Substitutions in a nanobody modelled against the hydroxylase Bind_0236

The target was the Fe2OG dioxygenase domain of the PKHD-type hydroxylase Bind_0236 from Beijerinckia indica subsp. indica: TIFPPLFNRYDVGMGFGTHVDTAVRRNLDGSLRIRTDVSATLFLAGPEDYDGGELTIEDTYGTHSVRLPAGDLIIYPADSLHFVSPVTRGSRIASFFWIQS

The starting binder was a nanobody, numbered sequentially along its chain: EVQLLESGGGLVQAGDSLRLSCAASGRTDRILTMGWFRQAPGKEREFVAAIFGYNDTTYYADSVKGRFTISRDNAKNTVYLQMNSLKPEDTAIYYCAALVSGGPFNLLGEDAYDYWGQGTQVTVSS

The site had two neighboring parts. The binder's CDR3 loop lay along target V12 to G17, with backbone hydrogen bonds from binder G103, F105 and L107 to target G17, G15 and G13, respectively. In CDR2, binder F52, Y54 and Y59 covered a patch that included target F83, S85, P86 and T88. All structures and binding effects here were computed, not measured. Each trial was compared with the template, the best design up to that point.

Trial 1. F52M/Y59A/F105L was predicted to destabilize the complex severely. The model could not place the variant reliably. Three aromatic rings that had touched target P86 were removed, along with binder Y59's hydrogen bond to that proline's backbone, and their separate costs could not be resolved.

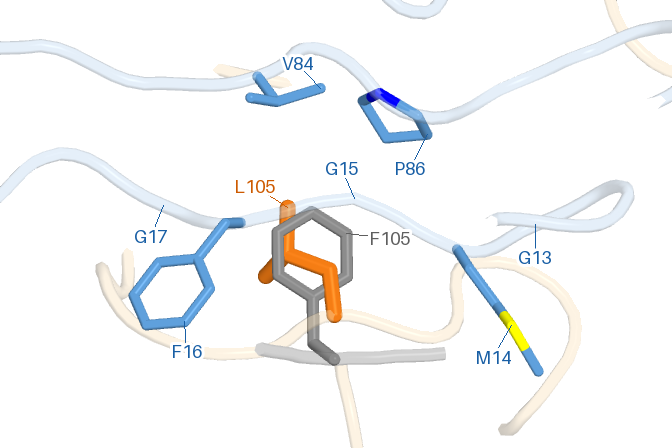
F105L near target G15, F16 and P86, with the old side chain gray, the new one orange and target residues blue. In every panel, a dashed line is a polar contact in that particular model; the text follows the consensus of the predictions, so the two can differ.

Trial 2. With F52Y/P104F, predicted affinity increased, and this became the template. Binder P104 had touched only target F16, whereas the larger phenylalanine also reached Y10 and M14, plausibly burying more nonpolar surface. Binder Y52 kept target S85 and P86 but lost F83. Neither substitution was tested alone.

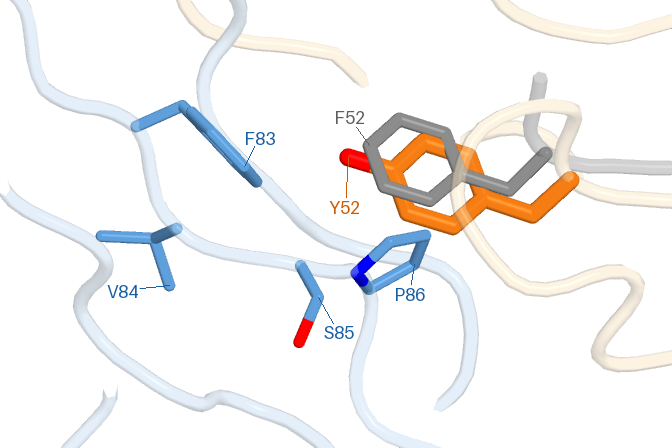
F52Y beside target F83, S85 and P86.

Trial 3. Y52F/F104N was computed to be unfavorable. Binder F52 regained target F83, while N104 hydrogen-bonded to target Y10 and kept F16 but lost M14. A small amide may have been a poor replacement for a ring among these largely nonpolar side chains, even with a new hydrogen bond.

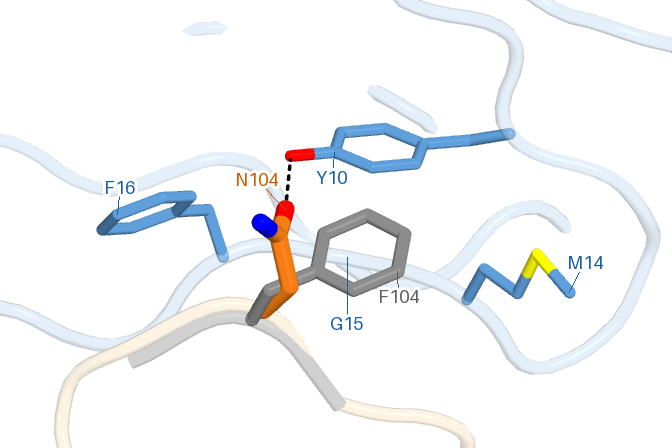
F104N with target Y10, M14 and F16.

Trial 4. F104M/L107N was predicted to weaken binding. Binder M104 kept the ring's partners and added target N8, and binder Y59 gained a hydrogen bond to the target V87 backbone. Binder N107 retained the backbone bond to target G13 but gave up leucine's contact with P86, a nonpolar loss that may have outweighed the gains.

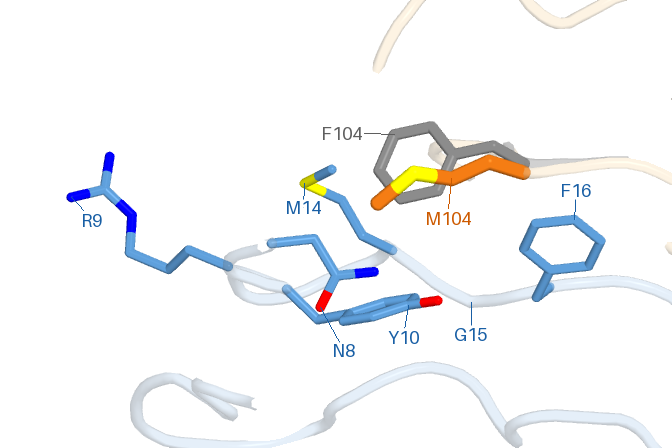
F104M among target N8, Y10, M14 and F16.

Trial 5. G103L/F104M left predicted affinity about the same, so the template stayed. Binder L103 only grazed target G15 to G17, without glycine's backbone bond to G17. Binder M104 lay against target Y10 and F16 but missed M14. The contacts did not explain why these losses cost so little.

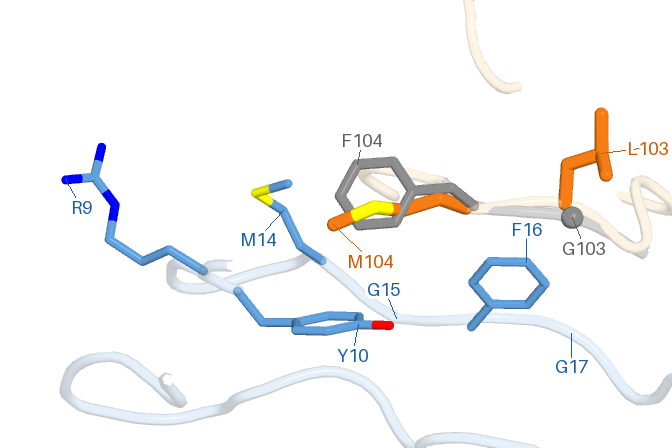
G103L/F104M along target Y10 and M14 to G17.

Trial 6. T57V/F104W/N106R was far less likely to bind, by the model. No dependable pose emerged. Binder T57 had only brushed target T88, but F104 and N106 had both rested on target M14, where bulky tryptophan and charged arginine may have been hard to accommodate.

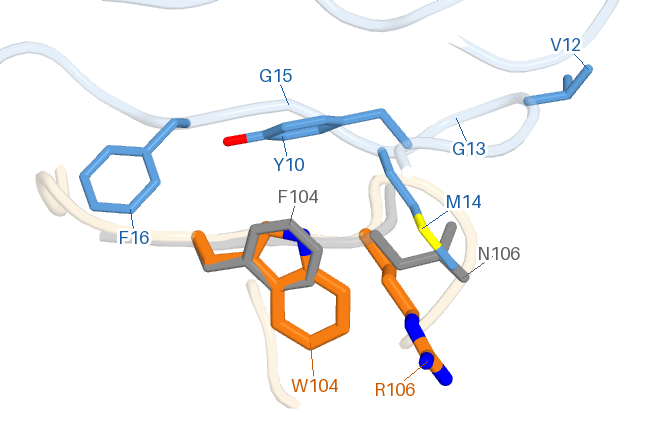
F104W/N106R near target Y10, M14 and F16.

Trial 7. Predicted affinity decreased sharply with Y52L/Y59A/L107I. The binder's position became uncertain. All three original side chains had touched target P86. Alanine could not make Y59's side-chain hydrogen bond, and isoleucine's branch next to the backbone might have disturbed the pairing with target G13.

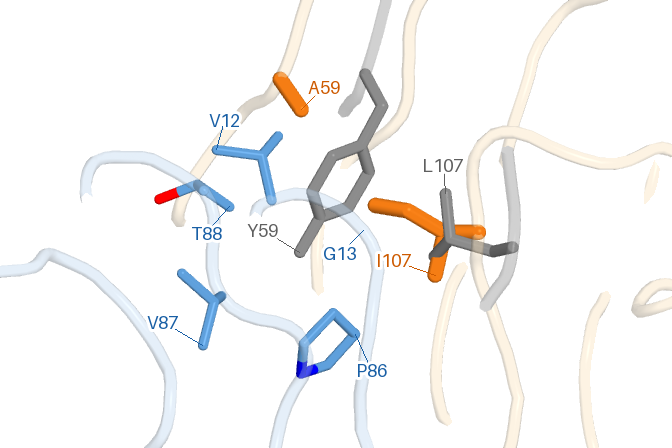
Y59A/L107I beside target G13, P86 and T88.

Trial 8. G103Y/F105H/L107A was computed to be highly unfavorable. No trustworthy arrangement was found. All three positions had made backbone bonds to the target. Such bonds need no particular side chain, but a more polar ring at 105 and a mere methyl at 107 may have weakened the packing that supported them.

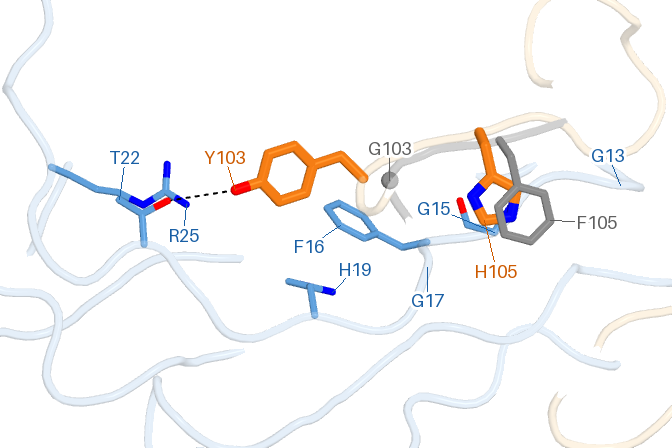
G103Y/F105H near target G13, G15, F16 and G17.

Trial 9. Y52Q/G102L/F105Y was predicted to weaken binding greatly. The modelled pose was unreliable. Glutamine removed the ring facing target S85 and P86, leucine replaced a flexible glycine bonded to the target G17 backbone, and tyrosine added a hydroxyl near target G15 and F16. Any of these could have contributed.

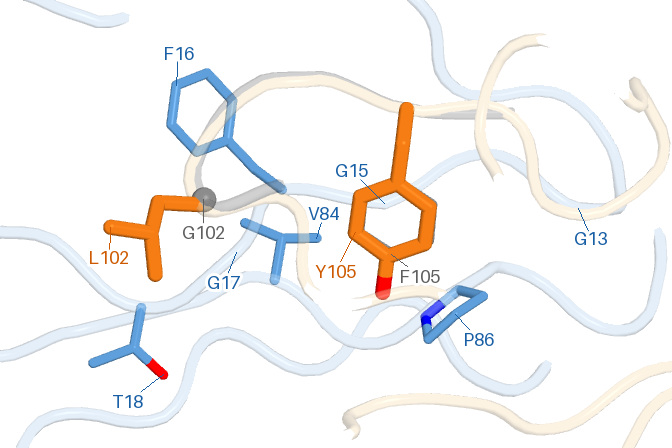
G102L/F105Y near target G15, F16, G17 and P86.

Trial 10. For F105D/L108S, the model predicted a strongly destabilized complex. It settled on no clear pose. Binder F105 had covered target G15, F16 and P86, and L108 had covered V12 and G13. Small polar replacements probably suited these surfaces poorly, especially aspartate, whose charge is costly to bury.

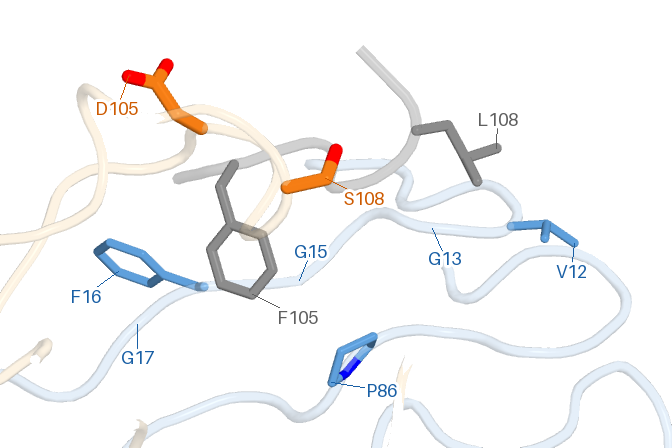
F105D/L108S near target V12, G13, F16 and P86.

Trial 11. G102D/G103Y/F105Y was predicted to strengthen binding and was carried forward as the template. Binder Y103 added packing against target F16 while keeping its backbone bond to G17, a possible source of the gain. Binder D102 lost its own bond to G17 and only skimmed target F16 to H19. Binder Y105 held target G15 and F16 but released P86. G103Y and F105Y had appeared in the unfavorable trials 8 and 9, showing that a poor combination need not rule out each member.

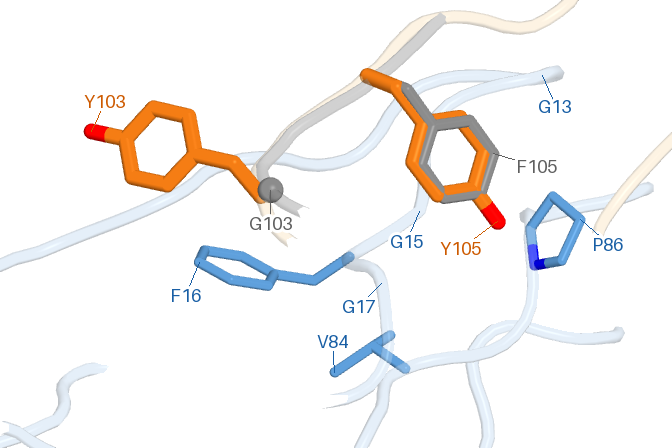
G103Y/F105Y beside target G15, F16 and G17.

Trial 12. D102S/Y105Q made binding much less likely, by the model. The variant had no well-defined placement. Since binder D102 had made only glancing contact, losing the Y105 ring from target G15 and F16 was the likelier cause.

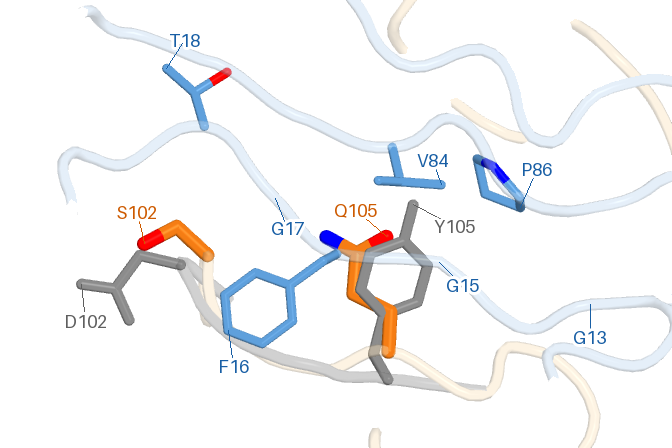
D102S/Y105Q near target G15, F16, G17 and T18.

Trial 13. D29S/D114N was predicted to stabilize the complex and became the template. Neither binder position, 29 in CDR1 or 114 in CDR3, touched the target consistently before or after, so contacts offered no explanation. Removing two negative charges might have altered long-range electrostatics or loop shape.

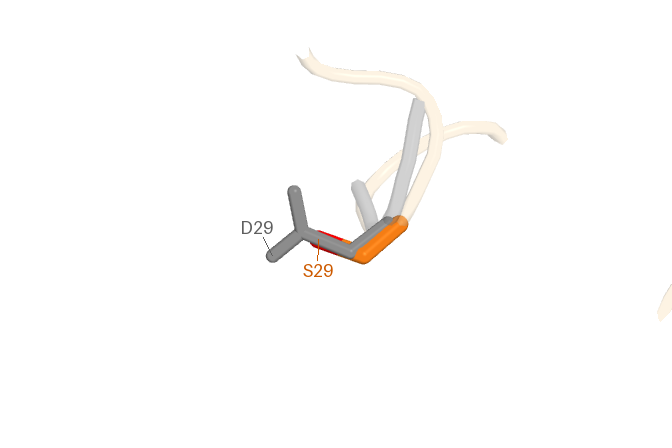
D29S, with no target residue close enough to be drawn.

Trial 14. With D102E/Y103H/Y105K, predicted affinity decreased steeply. The model gave no credible pose. Glutamate merely lengthened a peripheral acid, but both tyrosines against target F16 were replaced. Smaller histidine and flexible, charged lysine probably covered that ring less well.

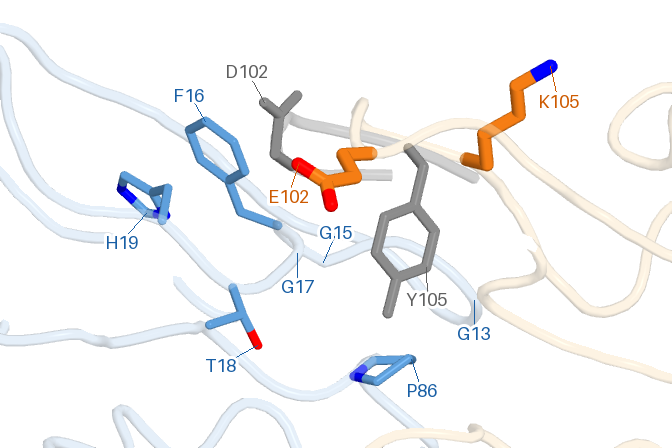
D102E/Y105K near target G15 to H19.

Trial 15. F104Q/Y105S was computed to be very unfavorable. Its placement on the target was unresolved. Polar side chains replaced adjacent rings that had together covered target Y10, M14, G15 and F16, probably removing much of the interface's nonpolar core.

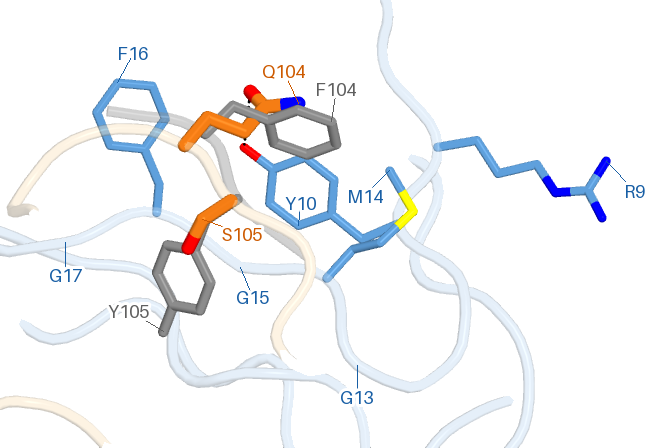
F104Q/Y105S near target Y10, M14, G15 and F16.

Trial 16. T33I/F104S/N106Y was predicted to destabilize the complex. Binder S104 kept only target F16, losing Y10 and M14. Binder Y106 added target G13 to asparagine's contact with M14, while binder L108 lost G13. Position 33 made no lasting contact with either side chain. As in trial 3, a small polar residue at 104 seemed a likely liability.

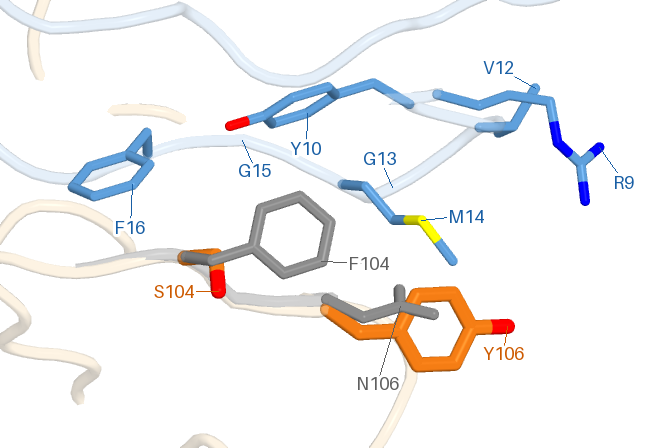
F104S/N106Y with target Y10, G13, M14 and F16.

Trial 17. Y52F/D102G/N106Y was predicted to weaken binding substantially. No reliable pose remained. Binder Y52 had rested on target S85 and P86, D102 had grazed F16 to H19, and N106 had touched M14. Each replacement had occurred in an earlier design with a defined pose, so the contacts left this result unexplained.

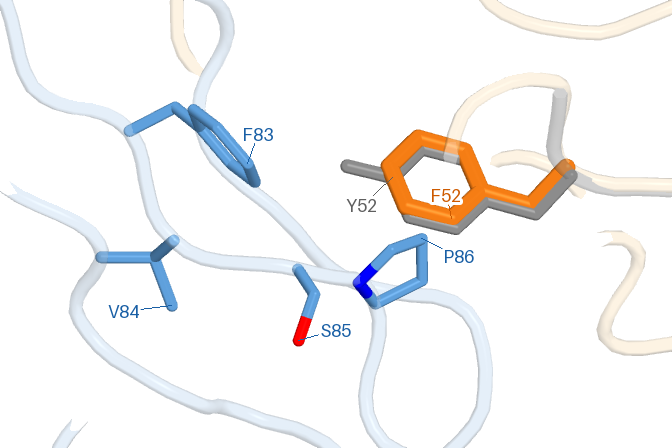
Y52F beside target F83, S85 and P86.

Trial 18. Y54W/Y105K/N106I was far less likely to bind, by the model. Its pose could not be established. Tryptophan enlarged the ring against target F83, isoleucine put a branched side chain by target M14, and lysine again displaced the ring on target G15 and F16. That last loss was a plausible cause, though not isolated.

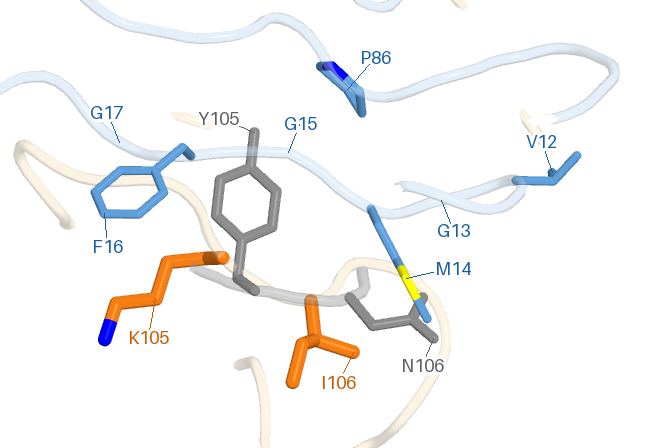
Y105K/N106I near target M14, G15 and F16, with the variant laid onto the earlier design's pose.

The best design was the template from trial 13, carrying D29S/F52Y/G102D/G103Y/P104F/F105Y/D114N. It was predicted to bind far more strongly than the starting nanobody, with moderate confidence in the modelled interface.

Its sequence was: EVQLLESGGGLVQAGDSLRLSCAASGRTSRILTMGWFRQAPGKEREFVAAIYGYNDTTYYADSVKGRFTISRDNAKNTVYLQMNSLKPEDTAIYYCAALVSDYFYNLLGEDAYNYWGQGTQVTVSS

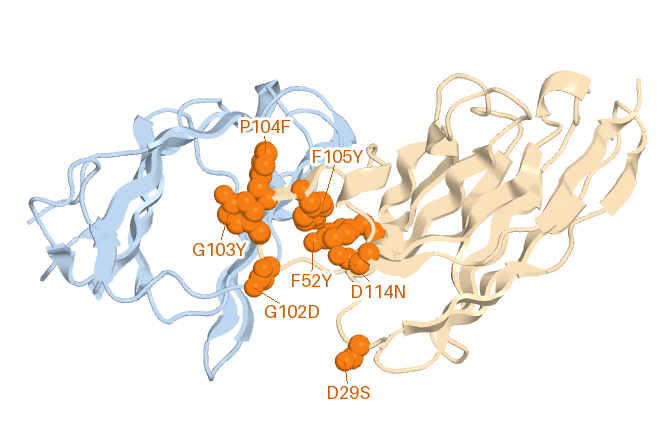
The whole final complex, with the target pale blue, the binder pale orange and side chains that differ from the start as orange spheres.

For this target, the predictions favored a CDR3 that paired its backbone with target G13, G15 and G17 and gathered aromatic rings around target F16. That meant tyrosine at binder 103, phenylalanine at 104 reaching target Y10 and M14, and tyrosine or phenylalanine at 105. Methionine at 104 appeared tolerable in one combination. The best design also kept N106 on target M14 and leucines at 107 and 108 against target V12, G13 and P86. In CDR2, it placed tyrosines at 52, 54 and 59 over target F83, S85, P86 and T88, with Y59 hydrogen-bonded to the P86 backbone. Outside the interface, neutral residues at binder 29 and 114 were favored as a pair.

The predictions argued against small or polar replacements at binder 104, 107 and 108, and against giving up the ring at 52 or 59 or the phenyl ring at 105. Because every trial combined substitutions, these preferences remained inferences about individual positions.